# Design review: a nanobody against Gene 25-like lysozyme

Target, Gene 25-like lysozyme from Oscillospiraceae: MTLGEAKIQLASSTMEDAEDICECLKVLYSARAGEQGLDRDFGISLDAVDKPTSVAKALLAAEIVRKTKKYEPRVEVVRIEWDTSKVGQGVLIPKVVLRSV

Starting nanobody (both chains numbered sequentially): EVQLVESGGGLVQPGGSLRLSCAASGFTFSRFTMSWVRQAPGKGLEWIGEIDTGGTTDYNPSLKSLVTISRDNSKNTLYLQMNSLRAEDTATYYCTAISDPDDYGNFAATYWGQGTTVTVSS

Predicted complex (target, then binder):
């Protein structure tokens, strides 16, 4: 399973906050944990993507929620929706639904 | 509003047993695959196991002899029974709920609890 580019849905924020928050989340969700020289915890672990789909969803959801709380505390994850349209191609695409704290 | 609320964590001696519960609301519990995941301090996430809508369980092979997952659809509650606990089982334990894609196709929702902490210490 390959993790596709995460989609971000932010329910509400001010204009000056929204662009900064979305940029931070895009960087966070695209980075691989352990590949960042200054902060090895930054980003999403890839070990979940080598597992069956249900296991991968559980682990990736937990990882996304934990990393969002750690690295972008101005928002919280409400739910994660999985776009499975490309699962036949081995791609699992998260849509992360968030709200301002 | 969807909620998953874990409970039953606490301090337990090595060799002891503990049952964790996850109370669910805001969705049709019987239609979701439920799972348990844990995170020990300073460690990555570890999948414990799952129980599907038909009651079939699947476990992490390294934990299979130590854990039992069950569900009670009439109480909207997921359970994790842990036996012969060791210091390495100290972690925060989370439940998750994952819908299967339905007749509408390509989306499954995942919900997440806040966790309950188990400490195994002599």
């Amino acid at each position: 399973m390959t993790l596709g580019e995460a989609k971000i849905q932010l329910a509400s924020s001010t204009m000056e906050d929204a662009e900064d928050i979305c940029e931070c989340l895009k960087v966070l969700y695209s980075a691989r944990a352990g590949e960042q020289g200054l902060d090895r915890d930054f980003g999403i672990s890839l070990d979940a993507v080598d597992k069956p789909t249900s296991v991968a969803k559980a682990l990736l959801a937990a990882e996304i929620v934990r990393k969002t709380k750690k690295y972008e505390p101005r928002v919280e994850v409400v739910r994660i929706e999985w776009d499975t349209s490309k699962v036949g191609q081995g791609v699992l695409i998260p849509k992360v639904v968030l709200r301002s704290v | 509003e969807v909620q998953l609320v874990e409970s039953g964590g606490g301090l337990v001696q090595p060799g002891g047993s503990l049952r964790l519960s996850c109370a669910a609301s805001g969705f049709t519990f019987s239609r979701f695959t439920m799972s348990w995941v844990r995170q020990a301090p300073g460690k990555g996430l570890e999948w414990i196991g799952e129980i599907d809508t038909g009651g079939t369980t699947d476990y992490n092979p390294s934990l299979k002899s130590l854990v039992t997952i069950s569900r009670d659809n009439s109480k909207n509650t997921l359970y994790l029974q842990m036996n012969s606990l060791r210091a390495e089982d100290t972690a925060t334990y989370y439940c998750t709920a994952i819908s299967d894609p339905d007749d509408y196709g390509n989306f499954a929702a995942t919900y997440w609890g806040q966790g309950t902490t188990v400490t195994v210490s002599s």

All structures and binding outcomes here were predicted by computation, and none came from an assay.

## CDR3 and CDR2 against the target's strand and helix

Step 1 made T96W+N106K+T110L on the binder. T96 had grazed target A58, and N106 target W82, D83 and T84. T110 had rested on target A61 and hydrogen-bonded to target W82 and, backbone to backbone, I80. Predicted binding went down, so the starting sequence remained the working design. The variant could not be placed reliably, and no single mutation could be blamed.

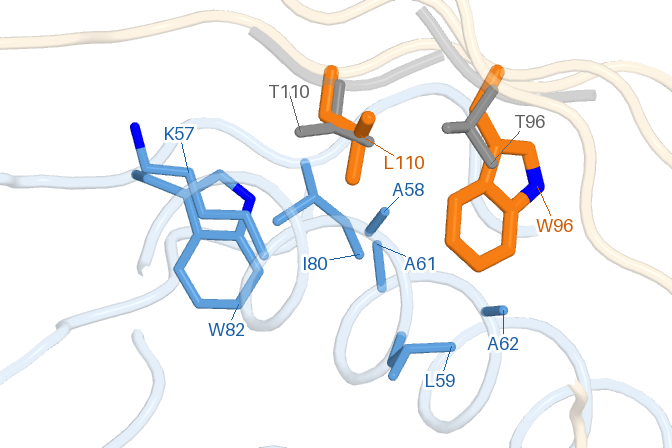
Binder T110L and T96W near target A58, A61, I80 and W82, with old side chains gray, new ones orange and target residues blue. Dashes in these pictures mark polar contacts in a single prediction; a bond that most other predictions lack is treated as absent in the text.

Step 2 combined E50P+T110Q+Y111V. Besides T110, this replaced binder E50, hydrogen-bonded to target S54, and binder Y111, which lay against target R79. The modelled interface was plausibly less stable. No dependable arrangement emerged, perhaps because three contact points changed together.

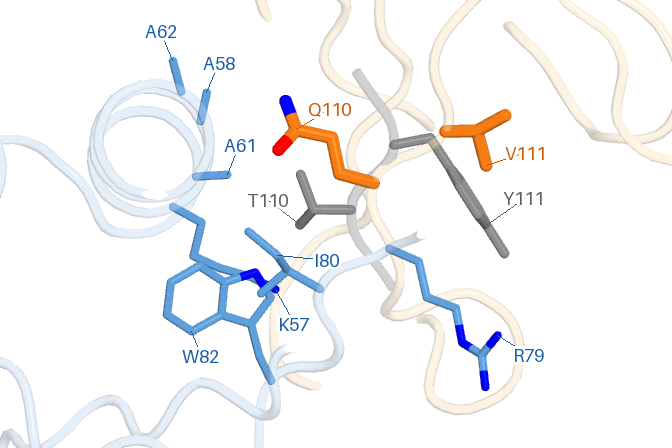
Binder T110Q and Y111V near target A61, R79, I80 and W82.

Step 3, E50S+A108E+T110S, revisited two of those positions and added binder A108, whose backbone paired with that of target W82. Predicted binding held about level, and the mutations were not kept. E108 formed a salt bridge with target K57. S110 kept both hydrogen bonds but left target A61, and S50 had no steady partner. Gains and losses may have cancelled.

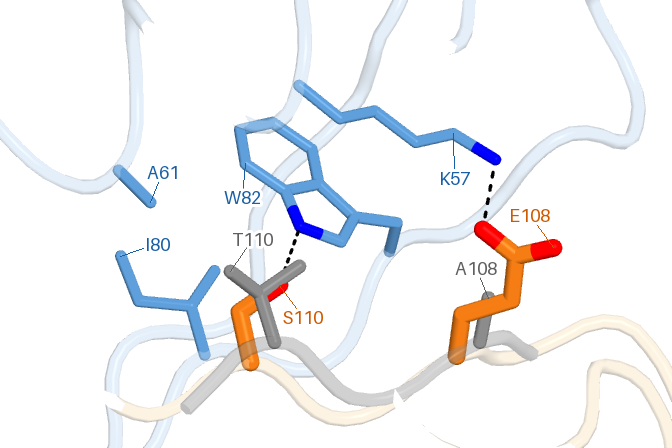
Binder T110S and A108E with target K57, A61, I80 and W82.

Step 4 made P101M on the binder, where proline had only brushed target T84. Predicted binding was flat, and proline stayed. Methionine found no lasting contact, suggesting that this part of CDR3 contributed little.

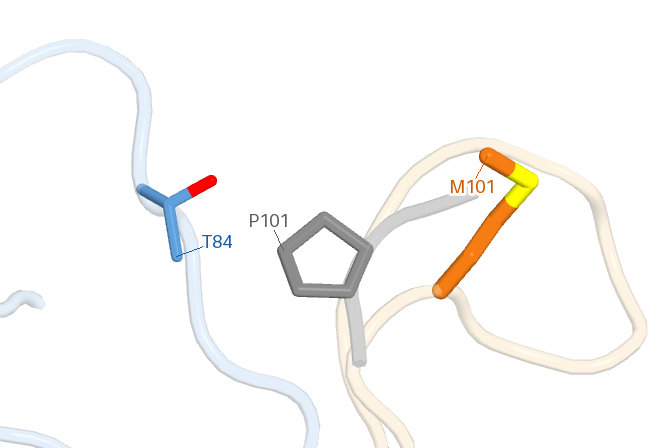
Binder P101M beside target T84.

Step 5 tried T96N at the binder threonine that skimmed target A58. The computed interface was plausibly as stable as before, and the working design stood. Asparagine only grazed target A58 and A61, probably too lightly to matter.

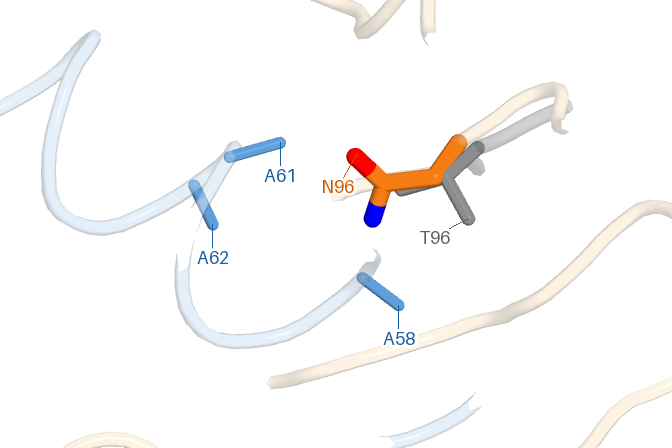
Binder T96N near target A58, A61 and A62.

Step 6, E50D, shortened the binder's CDR2 side chain that bonded to target S54. Contact with the target was predicted to weaken, and no reliable complex was obtained. Aspartate may have held the charge at an unsuitable distance. A lost bond was an uncertain explanation by itself, since step 3 had lost it, alongside other changes, at no net cost.

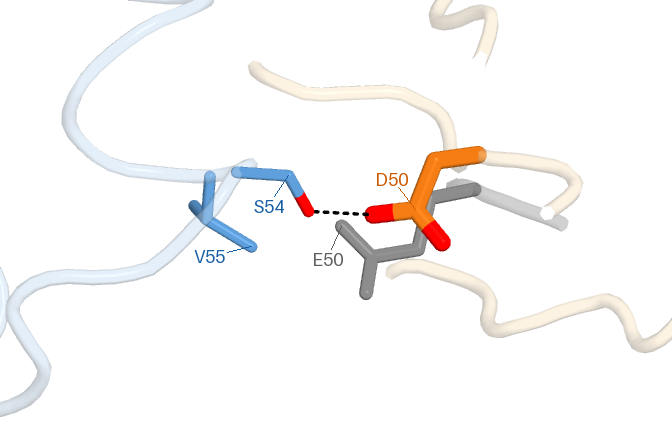
Binder E50D beside target S54 and V55.

## CDR3 along target R79 to W82

Step 7 made F107P on the binder, replacing a phenylalanine in marginal contact with target W82. Predicted binding went up, and this became the working design. Proline settled against target E81, while binder W112 gained contact with target I80. Because proline restricts the backbone, it may have steadied the loop just ahead of the paired strand.

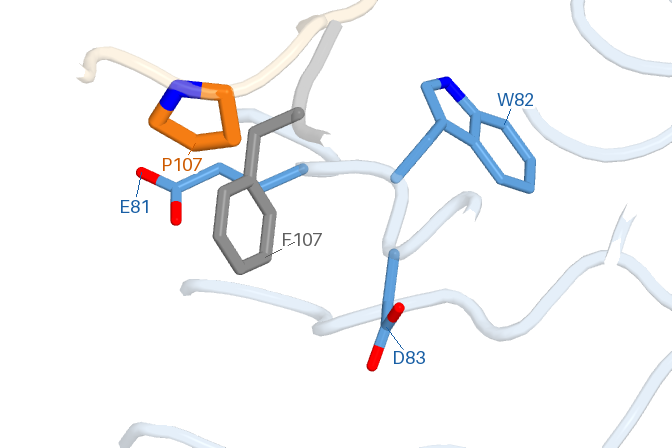
Binder F107P with target E81, W82 and D83.

Step 8 applied I98E+P107N+Y111E. Binder I98 had lightly touched target S54, K57 and A58, while P107 met target E81 and Y111 met target R79. The modelled interface was plausibly less stable. E98 made a salt bridge with target K57, N107 shifted to target W82, and E111 stayed on target R79. The new charge pair apparently could not offset what the combination gave up.

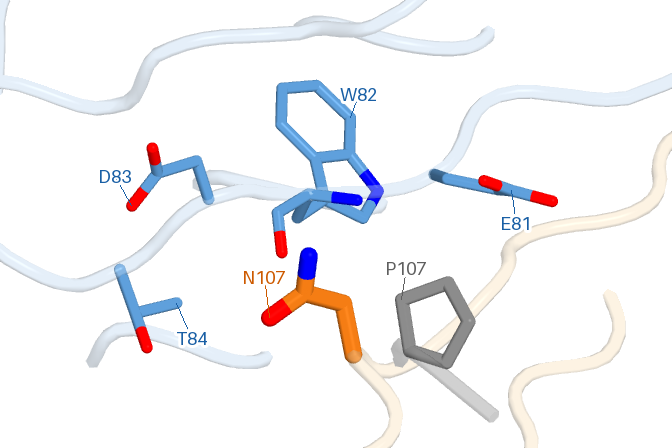
Binder P107N with target E81, W82, D83 and T84.

Step 9 introduced A108H+A109W+T110K. Binder A108 and T110 had made the backbone bonds to target W82 and I80, with A109 loosely touching that strand between them. Contact was predicted to weaken sharply. The model gave no trustworthy placement, and three larger side chains may have prevented the strands from pairing.

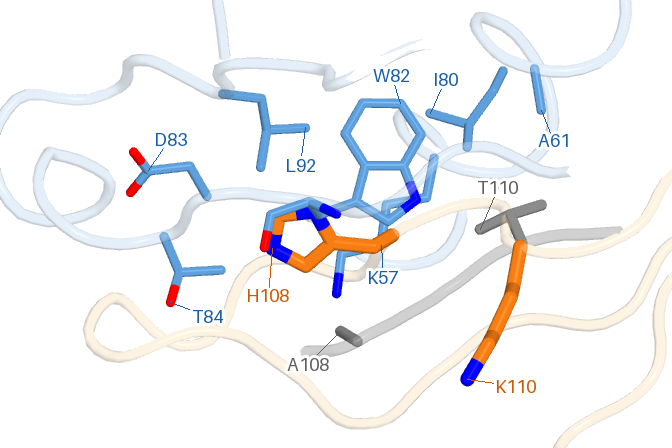
Binder T110K and A108H, laid onto the earlier design's pose, near target K57, A61, I80 and W82.

Step 10 made T110F alone, at the binder threonine lying among target A61, I80 and W82. Predicted binding fell far below that of the working design, with no convincing bound arrangement. A phenyl ring was probably too large for this site, and it offered no side-chain hydrogen bond.

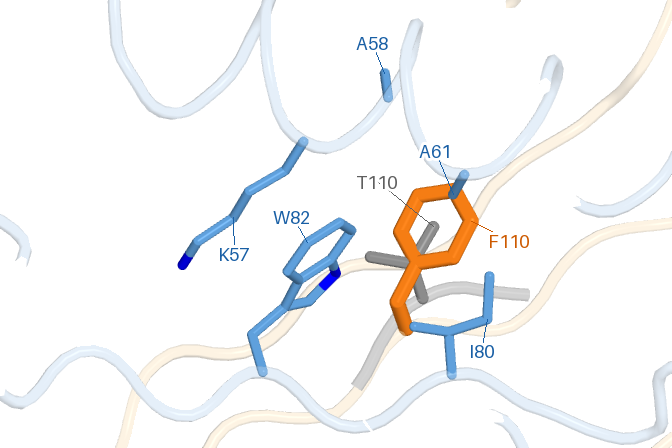
Binder T110F near target A58, A61, I80 and W82.

Step 11, Y111S, removed the binder ring that lay against target R79. The predicted interface was plausibly less stable. Serine scarcely reached the arginine, although binder A109 gained contact with target E81. The broad aromatic face had likely suited the arginine's long side chain and flat tip.

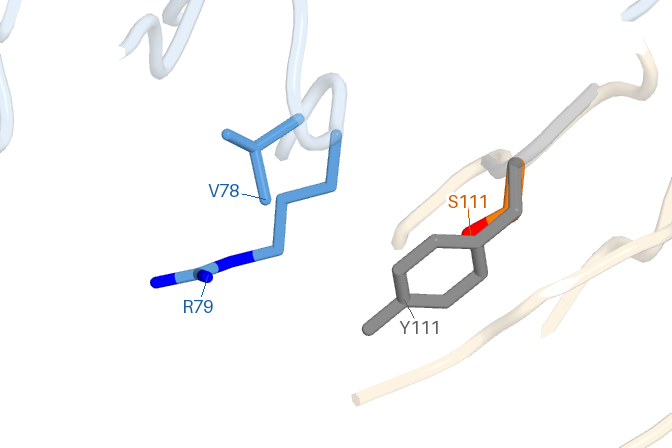
Binder Y111S beside target V78 and R79.

Step 12, T96A, trimmed the binder residue at the edge of target A58. Contact was expected to persist essentially unchanged, and threonine was retained. Alanine touched the same residue just as faintly. Together with T96N, this suggested that modest side chains were interchangeable here.

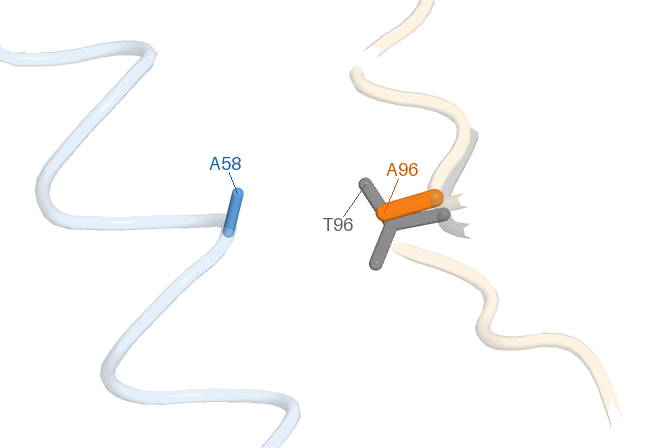
Binder T96A beside target A58.

Step 13 made Y111E on the binder, putting an acid where tyrosine had covered target R79. Predicted binding dropped. Glutamate still lay against the arginine but showed no salt bridge, and binder A109 again met target E81. An opposite charge seemed a poor substitute for the tyrosine.

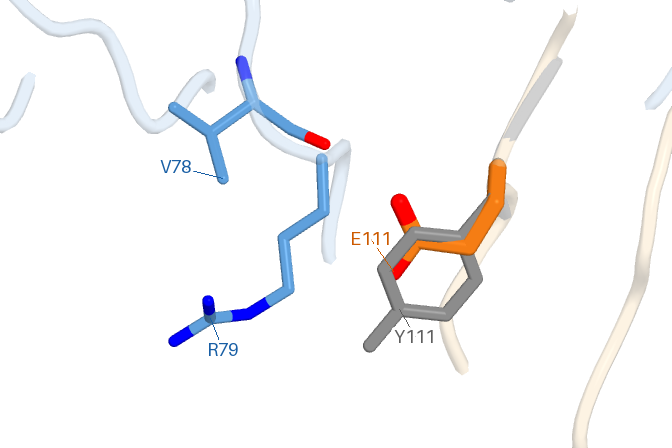
Binder Y111E beside target V78 and R79.

Step 14 tried A109T, where the binder's alanine had only skirted target I80, E81 and W82. The modelled interface was plausibly more stable, and A109T joined F107P in the working design. Threonine reached target R79, although binder W112 lost its contact with target I80. The added packing may have helped, as may threonine's preference for strand conformations.

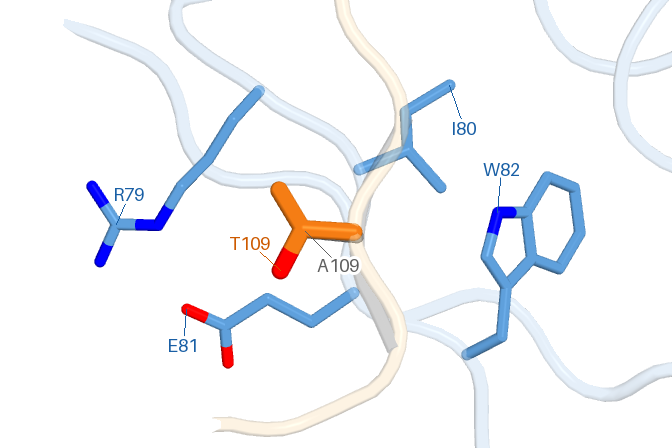
Binder A109T along target R79, I80, E81 and W82.

## CDR3 around target K57 and W82

Step 15 combined D100N+P107N+Y111F. Binder D100 had grazed target K57, P107 had rested on target E81, and Y111 on target R79. Contact was predicted to weaken greatly. N100 had no steady partner, N107 again moved to target W82, and F111 still covered target R79. Losing the charge, the proline's rigidity or the tyrosine hydroxyl could each have contributed.

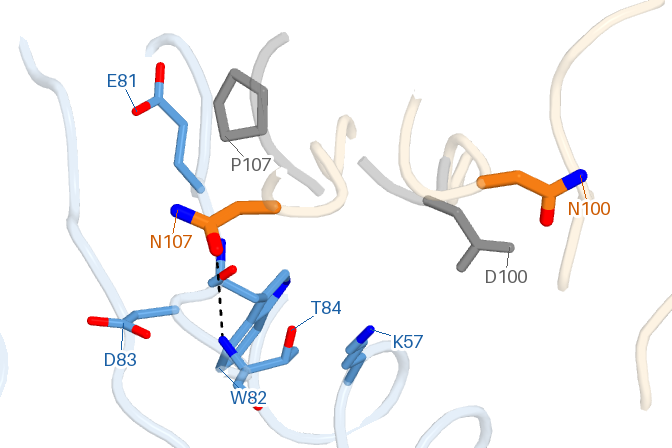
Binder P107N and D100N near target K57, E81 and W82.

Step 16 made A108H on the binder, where alanine had both touched target W82 and paired with its backbone. Predicted binding declined. Histidine kept those interactions and reached target T84. Elsewhere, binder T110 gained packing with target W82 and binder V37 lost target A58. These contacts did not clearly explain the decline, though the ring may have shifted the fit.

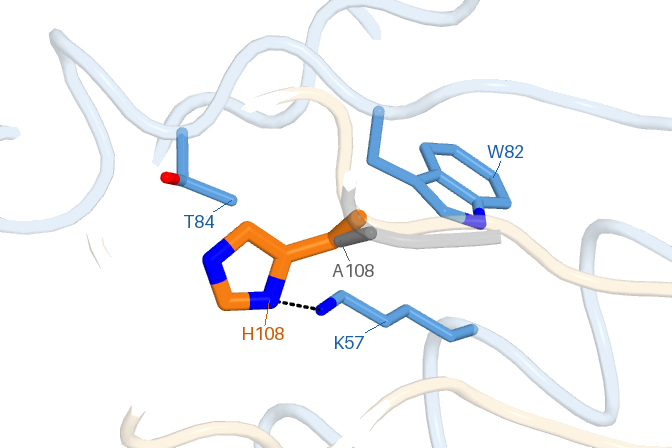
Binder A108H with target K57, W82 and T84.

Step 17, T110V, exchanged a hydroxyl for a methyl on the binder residue that touched target A61 and bonded to target I80 and W82. The computed interface was plausibly much less stable. Valine preserved the packing and the backbone bond but lost the bond to target W82. Binder V37, E50 and I98 also lost contacts with the target helix. Since valine and threonine are similar in shape, the hydroxyl was the likely requirement.

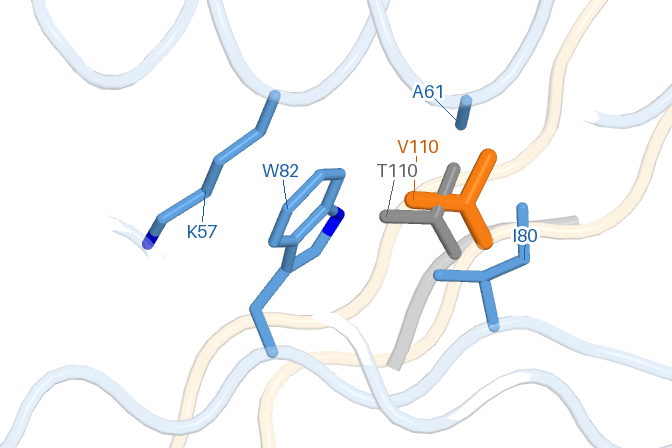
Binder T110V with target K57, A61, I80 and W82.

Step 18 applied I98T+A108S+T109S. Binder I98 had leaned on target K57 and A58, A108 on target W82, and T109 on target R79. Contact was predicted to strengthen, and all three mutations entered the working design. S108 added a hydrogen bond to target K57 while keeping its hold on target W82, whereas T98 and S109 made only light contacts. The new bond was a plausible cause, but none of the three was tested alone.

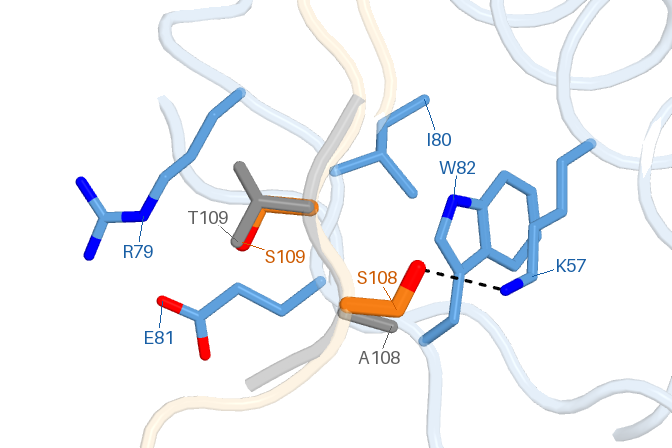
Binder A108S and T109S near target K57, R79, E81 and W82.

Step 19 made S108F on the binder, replacing the serine bonded to target K57 and to the backbone of target W82. Predicted binding fell steeply, and serine stayed. Phenylalanine kept the backbone bond and pressed against target K57, W82 and T84, but the hydrogen bond to the lysine disappeared, as did one between binder Q39 and target R66. As with histidine, a ring here may have disturbed the wider interface.

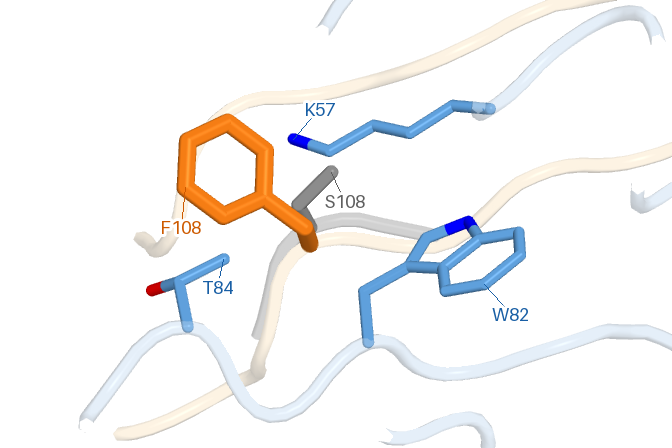
Binder S108F with target K57, W82 and T84.

## The whole interface

The best design came from step 18 and carried I98T+F107P+A108S+A109S relative to the start: EVQLVESGGGLVQPGGSLRLSCAASGFTFSRFTMSWVRQAPGKGLEWIGEIDTGGTTDYNPSLKSLVTISRDNSKNTLYLQMNSLRAEDTATYYCTATSDPDDYGNPSSTYWGQGTTVTVSS

It was predicted to bind far better than the starting nanobody, with moderate confidence in the modelled interface.

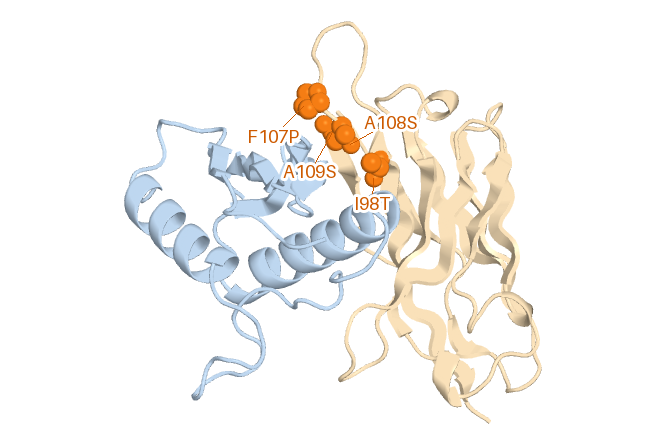
The final complex, with the target pale blue, the binder pale orange and side chains that differ from the start as orange spheres.

In this model, binder framework residues V37, L45 and W47 covered the target helix at V55, L59, A62 and E63. Binder W112 spanned target V65 and V77 to R79, Q39 bonded to target R66, and E1 paired with target R99. None of these framework positions was varied, so their preferences remained untested.

Above all, the predictions favored a CDR3 whose positions 108 and 110 paired with the backbone of target W82 and I80. They favored a small hydroxyl-bearing residue at binder 110, with threonine best supported, and a small one at 108, where serine could reach target K57. Around these they preferred proline at 107, threonine or serine at 109, tyrosine at 111 against target R79, and glutamate at 50 facing target S54. Single mutations at binder 96 and 101 offered no predicted gain. The changes to avoid, on these predictions, were rings at 108, bulk or loss of the hydroxyl at 110, serine or glutamate at 111, and aspartate at 50.